Student: A tryptophan sits in one helix of this site, which otherwise has many polar and charged residues. The target is a DinB family protein from Ignavibacteria: MKRNESLAEEYYSTIFGDPWYGSSVKNILEVVTKNNSKVKIAPNTHSIEEILLHMWSWTEEVNSRLCGGLPKEPVMDDWPKLSDFQKLSWAELKKQFFNESKSIINTIRNFPEERLDETVGIERNAPLGTGISFASMISGLIQHNVYHAAQISLLNKCI

The starting minibinder has 82 residues: GLEELIELYREFSRAISEDPEKARELYRKVREAALEEIKESDQVKDLLKLKSLGTELYFEDDPEERRRLMEKIERVAKRLES

Here is the predicted structure of the unmutated complex.
């Protein structure tokens, strides 16, 4: 199996599949109610809806880079402002994240395998995710989705 | 703005069959422009529909389905203009 196809399968499994280590992101999000999505458990924490916007934002930015875009701060911002997206219901936010996930999976399946070891950007910038290979960036985004999905799952149980 | 976004989608539609390199560049640009426009517009649902249709068109290889998707994009574009 080609490396890009293997990464796409891993991405799909994480979001939509039945991963061995726990619930898919889809299943975690499906049990979160609209009301629970808005709760902040402390003043300096993010709500579940803010975390989902953050996940969507970085999925879109990485997808743009895989389509030839120069690395930059996401168009949606690192942490999107609720005022920019408050017209979307919780159901619509989930739908947009899932649509972007399907889109990036297709992008990865069409990404040239020989480019996976090329460097993203010019220099290492950890918050921006540059200076690593495209393969590492894709793996990092998968890990980012798992990291935040676990956070969402815990928050949902604490509310 | 909205008028510029709509023209980008029309340019993208024209490029999809004729200029694959230009279509690939425009695919990235139209997606980002749609997200920028959502921040400033009340027509969020139509803008997200336009973004979704652009993604479908980009990954569609069948000329008949491409034509149908291009028609849907144009219908949404006309709604956005009115």
């Amino acid at each position: 199996m080609k490396r890009n196809e293997s990464l796409a399968e891993e991405y799909y499994s994480t979001i939509f599949g039945d991963p061995w280590y726990g619930s898919s992101v889809k299943n975690i999000l499906e049990v979160v109610t609209k009301n629970n999505s808005k709760v902040k458990i402390a003043p300096n924490t993010h709500s579940i809806e803010e975390i989902l916007l953050h996940m969507w934002s970085w999925t879109e930015e990485v997808n743009s880079r895989l389509c030839g875009g120069l690395p930059k701060e996401p168009v949606m911002d690192d942490w999107p402002k609720l005022s920019d997206f408050q017209k979307l219901s919780w159901a619509e936010l989930k739908k947009q994240f899932f649509n972007e996930s399907k889109s990036i999976i297709n992008t990865i399946r069409n990404f040239p395998e020989e480019r996976l070891d090329e460097t993203v950007g010019i220099e290492r910038n950890a918050p921006l995710g540059t200076g690593i290979s495209f393969a590492s960036m894709i793996s990092g985004l998968i890990q980012h989705n798992v990291y935040h999905a676990a956070q969402i799952s815990l928050l949902n149980k604490c509310i | 703005g909205l008028e510029e976004l709509i023209e980008l989608y029309r340019e993208f539609s024209r490029a999809i069959s004729e200029d694959p390199e230009k279509a690939r560049e425009l695919y990235r640009k139209v997606r980002e422009a749609a997200l920028e426009e959502i921040k400033e517009s009340d027509q969020v649902k139509d803008l997200l529909k336009l973004k979704s249709l652009g993604t479908e068109l980009y990954f569609e290889d069948d000329p008949e389905e491409r034509r149908r998707l291009m028609e849907k994009i144009e219908r949404v574009a006309k709604r956005l203009e009115s």

How do they meet?

Tutor: That tryptophan, the target's W56, lies against the binder's L48. The binder uses its second and third helices and the loop between them. Structures and outcomes here are computed rather than measured, with each effect drawn from comparing predicted interfaces. Every swap is made in the parent, meaning the best binder so far.

Student: What does Y27→S do?

Tutor: It is expected to hurt. In helix 2, the tyrosine rests on the target's C67 and hydrogen bonds to its S103. Serine keeps neither contact, probably for lack of reach, and the binder's R31 loses its salt bridge to target E100.

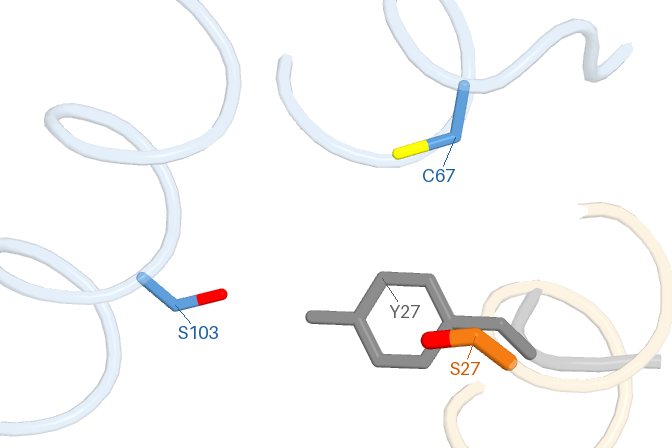
Y27→S beside target C67 and S103, with the old side chain gray, the new one orange and target residues blue. In every panel, a dashed line is a polar contact in that particular model; a bond that most other predictions lack is treated as absent in the text.

Student: And R31→N, E32→K and D42→W together?

Tutor: That design comes out far behind in the prediction. In the parent, helix 2's R31 pairs with target E60 and E100, its neighbor E32 with target K72, and the loop's D42 with target K87. The swaps remove or reverse those charges, and the binder can no longer be placed reliably. Their separate effects are unresolved.

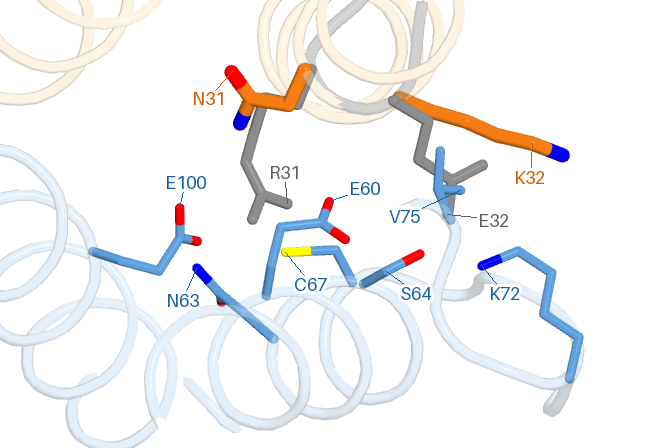
E32→K and R31→N near target E60, N63, S64, K72 and E100.

Student: How does L48→I fare?

Tutor: It is expected to hurt badly. Both side chains reach from helix 3 to the target's W56, L88 and Q96, so the contacts don't explain it. Isoleucine branches closer to the backbone, which might suit this spot less well.

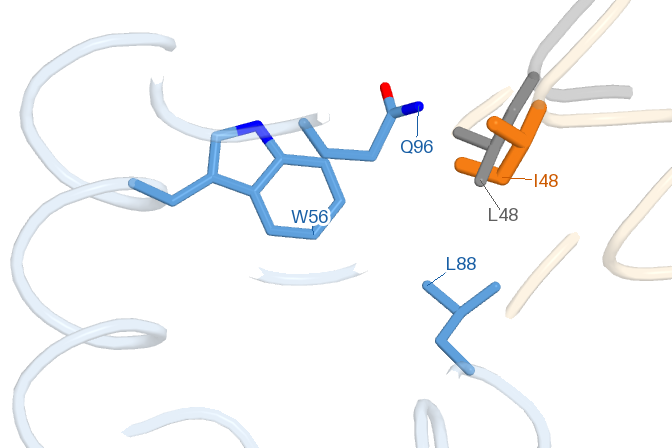
L48→I with target W56, L88 and Q96.

Student: What about D42→W alone?

Tutor: It falls far behind in the prediction. The loop trades the acid that pairs with target K87 for a bulky neutral ring, and no dependable binding arrangement emerges. Either the lost charge or the added bulk could be responsible.

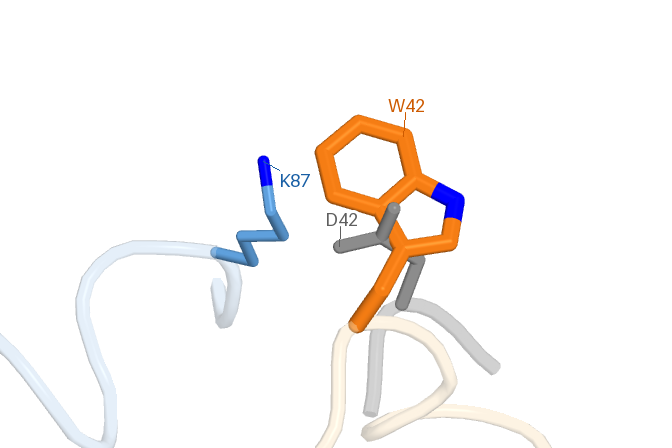
D42→W beside target K87.

Student: What happens with L35→A?

Tutor: That is expected to hurt greatly. Leucine extends from helix 2 onto the target's E60 and M76, while with alanine the binder's position becomes uncertain. A methyl group is probably too small to fill that space.

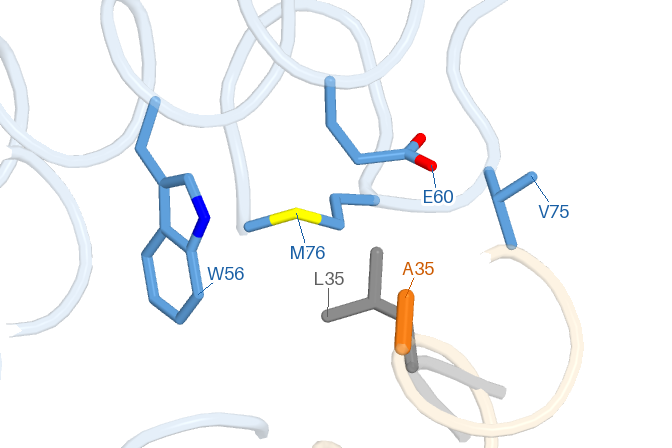
L35→A among target W56, E60, V75 and M76.

Student: Suppose the design carries Y27→F, R28→K and E36→K.

Tutor: It comes out far behind in the prediction. All are in helix 2. F27 lacks the hydroxyl that bonds to target S103 and only grazes C67. K28 stays on target C67 but shifts from G69 to G68, and K36 hardly reaches target V75, where the glutamate rests. The binder's E32 also loses its hydrogen bond to target S64. Several small losses may add up.

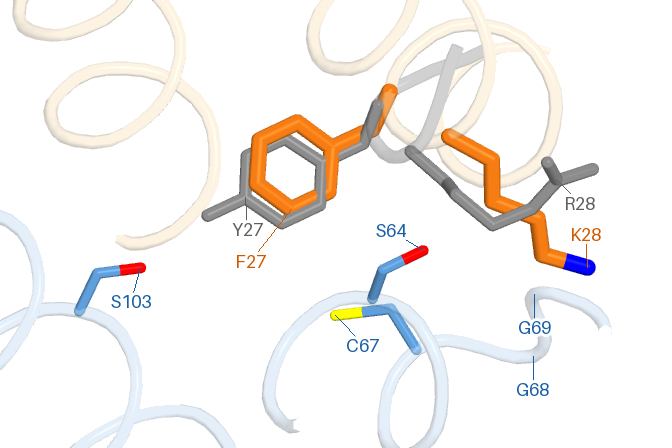
R28→K and Y27→F near target S64, C67, G68, G69 and S103.

Student: And I38→P, K39→I and T55→H?

Tutor: Together they are expected to hurt severely. In the parent, I38 ends helix 2 against target F85, the loop's K39 hydrogen bonds to the backbone of target V75, and helix 3's T55 skims target S103. The variant has no trustworthy placement. Proline can distort a helix, and isoleucine's side chain cannot donate that bond, but neither cause is isolated.

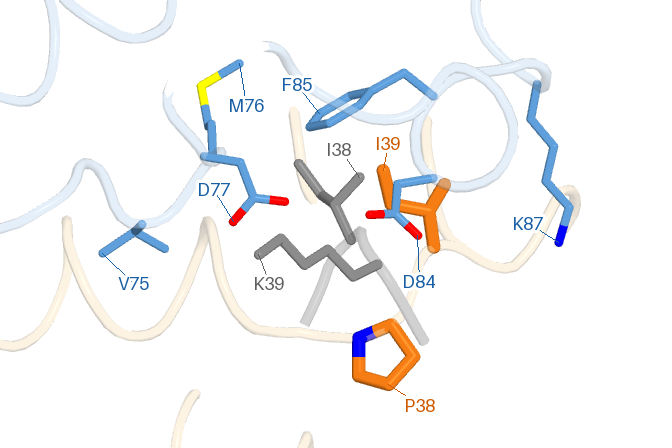
K39→I and I38→P, laid onto the parent's pose, near target V75, D84 and F85.

Student: What of K45→L, Y58→F and F59→H?

Tutor: These helix 3 swaps come out behind in the prediction. Leucine gives up lysine's salt bridge to target E92. Histidine keeps phenylalanine's contact with target N106 but loses T107, while position 58 has no lasting contact either way. The binder's R28 gains a hydrogen bond to the backbone of target C67, apparently too little to compensate.

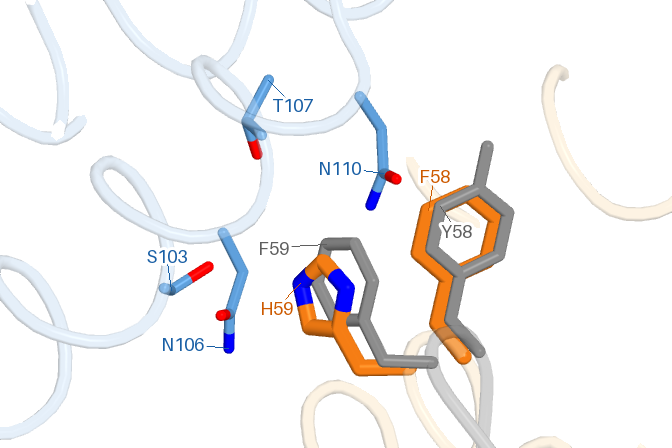
F59→H and Y58→F with target S103, N106, T107 and N110.

Student: How about R28→M, E32→N and L48→A?

Tutor: The combination is expected to hurt. M28 keeps target C67 but loses G69, and N32 forfeits the bonds to target S64 and K72. A48 leaves target W56 and L88, though it gains a backbone hydrogen bond with target Q96, to which the binder's S52 also bonds. Those gains might explain why the setback is smaller than with L48→I.

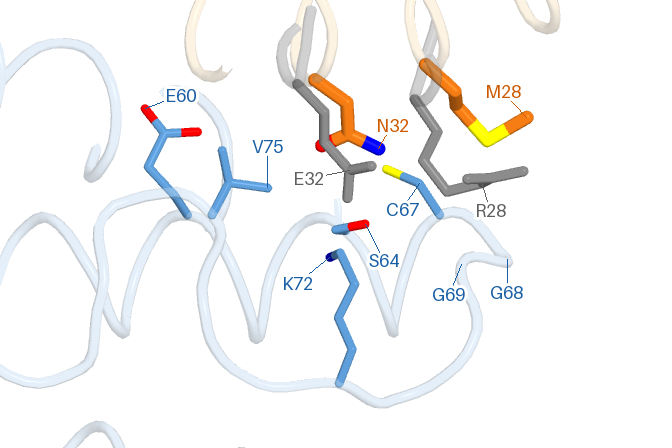
E32→N and R28→M near target S64, C67, G69, K72 and V75.

Student: What do R24→F, K39→Y and F59→E give?

Tutor: A design far behind in the prediction, with no reliable docking. Helix 2's R24 only brushes target C67 and G68 in the parent. The other swaps replace the lysine bonded to target V75 and put a charge where a ring lies on target N106 and T107. Those seem likelier causes, though any could contribute.

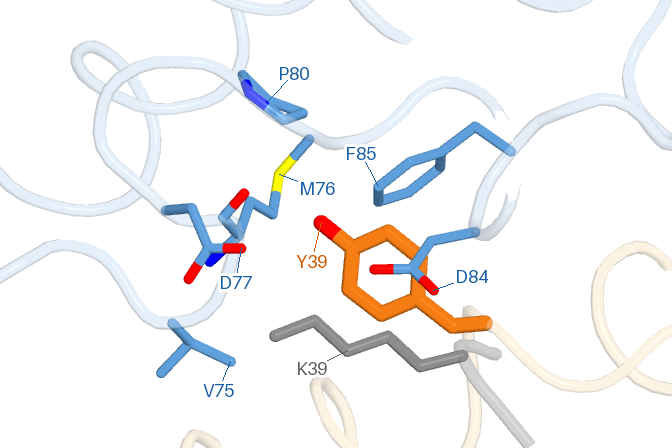
K39→Y, laid onto the parent's pose, near target V75, D77, P80 and D84.

Student: And L48→N?

Tutor: It is expected to hurt a great deal, leaving the complex poorly defined. Asparagine is near leucine in size but polar, so it is probably a poor partner for the nonpolar surfaces of target W56 and L88.

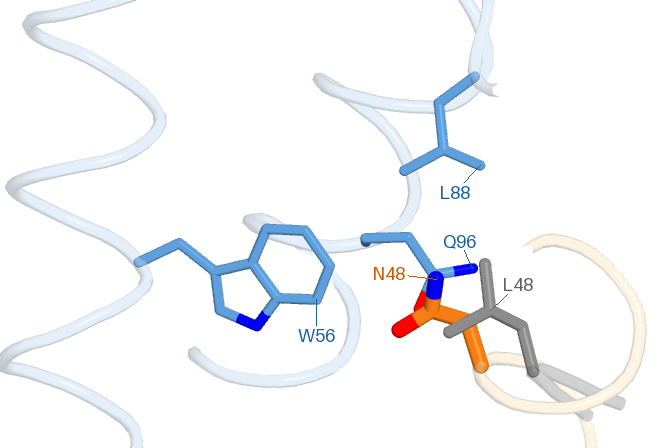
L48→N with target W56, L88 and Q96.

Student: What does K39→E do?

Tutor: It puts the design far behind in the prediction, without a credible placement. Lysine donates a hydrogen bond to the backbone of target V75 and lies against target D84. Glutamate cannot donate that bond, and the target's D77 and D84 would plausibly repel it.

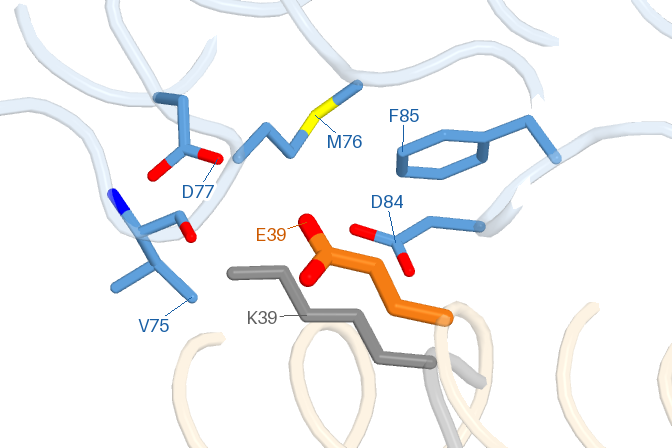
K39→E, laid onto the parent's pose, near target V75, D77 and D84.

Student: What about F59→W?

Tutor: It is expected to help, and this design becomes the parent. Tryptophan keeps phenylalanine's contacts with target N106 and T107 and extends to N110. The larger ring probably covers more of that helix, since even polar side chains offer surface to lie against.

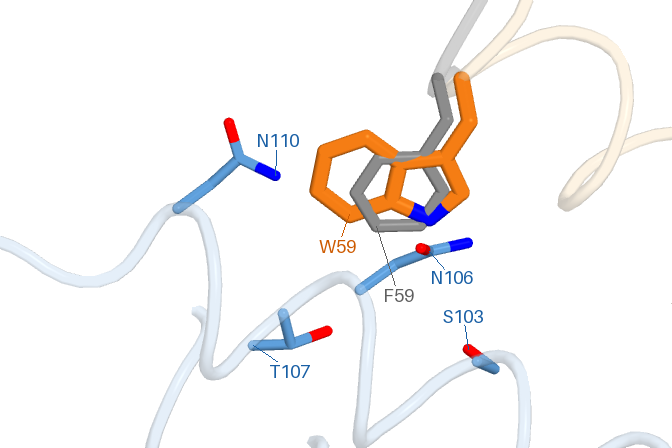
F59→W beside target S103, N106, T107 and N110.

Student: From there, how do F12→L, K39→R and W59→H fare?

Tutor: They come out far behind in the prediction. Position 12, in helix 1, stays clear of the target. This parent's K39 pairs with target D77, whereas arginine pairs with D84 and bonds to the target backbone at M76 as well as V75. Histidine keeps only target N106, and the binder's I38 and L48 lose target F85 and W56, respectively. Lost packing may outweigh whatever arginine offers.

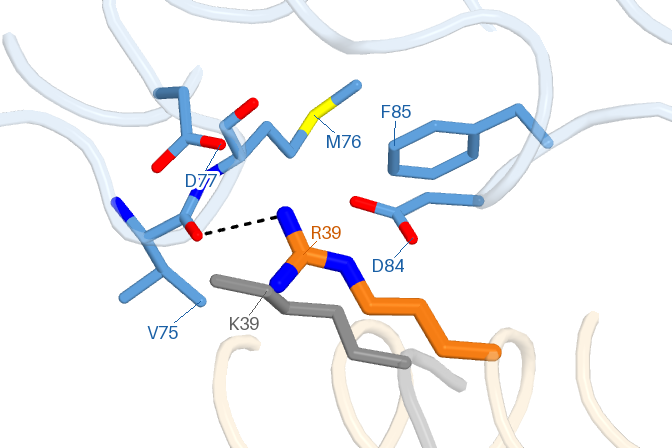
K39→R with target V75, M76, D77, D84 and F85.

Student: And I38→A, K39→R and S52→N?

Tutor: That design comes out ahead in the prediction and becomes the parent, with W59 retained. Alanine largely lets go of target F85, but arginine keeps the bond to target V75 and forms salt bridges with both D77 and D84. In helix 3, where serine only grazes target N99, asparagine rests on it and hydrogen bonds to target Q96. The binder's E40 also gains a backbone-to-backbone hydrogen bond with target D84, despite their like charges. The richer polar network may explain the gain, but no single swap can take the credit.

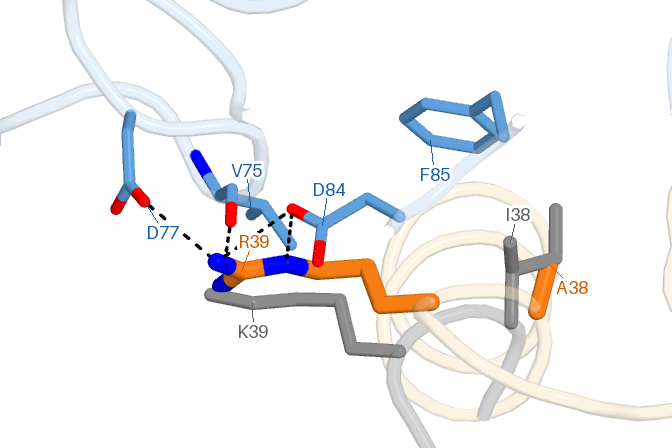
K39→R and I38→A near target V75, D77, D84 and F85.

Student: What happens with W59→N?

Tutor: It is expected to hurt substantially. Asparagine hydrogen bonds to target T107 but gives up the ring's spread across N106, T107 and N110. A small polar contact seems a poor substitute for that coverage.

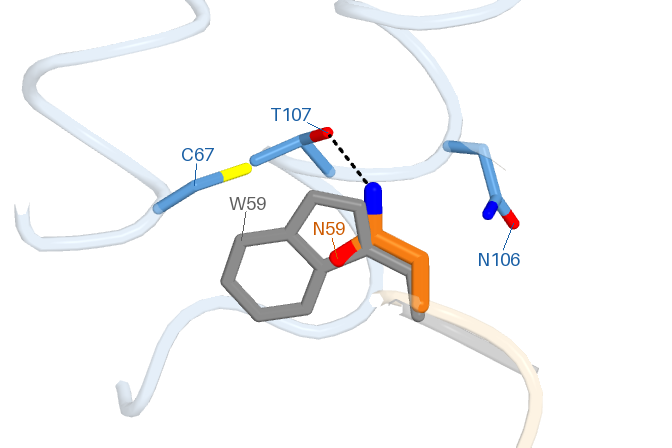
W59→N, with the old binder laid onto the new pose, near target C67, N106 and T107.

Student: And W59→H by itself?

Tutor: It comes out behind in the prediction, though less so than asparagine. Histidine holds on to target N106 while losing T107 and N110, which supports the idea that ring area matters here.

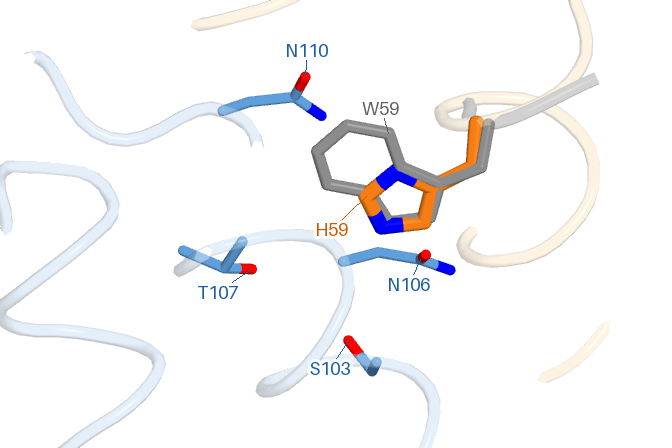
W59→H beside target S103, N106, T107 and N110.

Student: What does R39→Q do?

Tutor: It comes out about level in the prediction, so the parent keeps arginine. Glutamine loses the salt bridges to target D77 and D84, yet preserves the bond to the V75 backbone and lies against D84 and F85. That suggests donating the hydrogen bond matters more than carrying a positive charge.

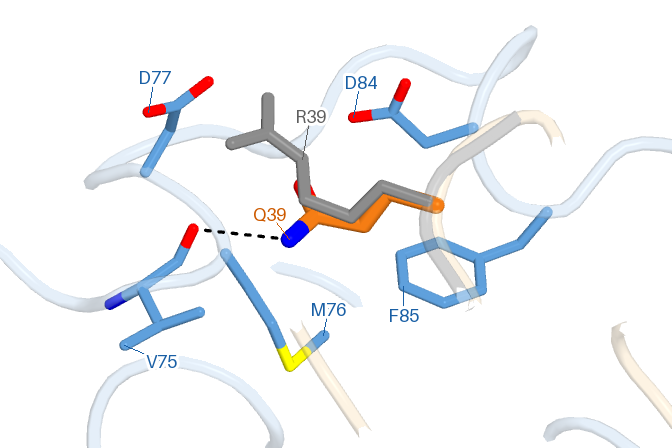
R39→Q with target V75, M76, D77, D84 and F85.

Student: Which design is best overall?

Tutor: The one carrying I38→A, K39→R, S52→N and F59→W. It comes out far ahead of the start in the prediction, with a confidently modelled interface. Its sequence is: GLEELIELYREFSRAISEDPEKARELYRKVREAALEEARESDQVKDLLKLKNLGTELYWEDDPEERRRLMEKIERVAKRLES

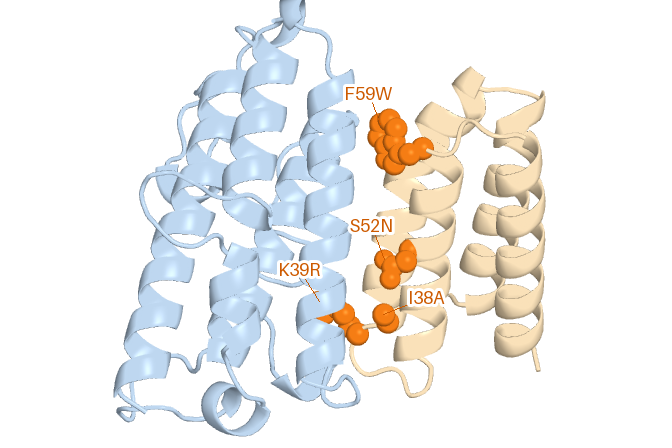
The final complex, with the target pale blue, the binder pale orange and side chains that differ from the start as orange spheres.

Student: So what does this target want from a binder?

Tutor: The predictions favor leucine at binder position 35, against target E60 and M76, and at 48, against target W56 and L88. They favor tyrosine at 27, reaching target C67 and S103, and a broad ring at 59, where tryptophan does best of those tried. In the loop, they prefer a long hydrogen bond donor at 39 for the target's V75 backbone, and aspartate at 42 for its K87.

The binder's R31, E32 and K45 supply salt bridges, and A38 and N52 belong to the best design, but the evidence for each comes only from combined swaps. The predictions argue against shrinking 27, 35 or 59, putting isoleucine or asparagine at 48, placing an acid at 39, or replacing the acid at 42 with tryptophan.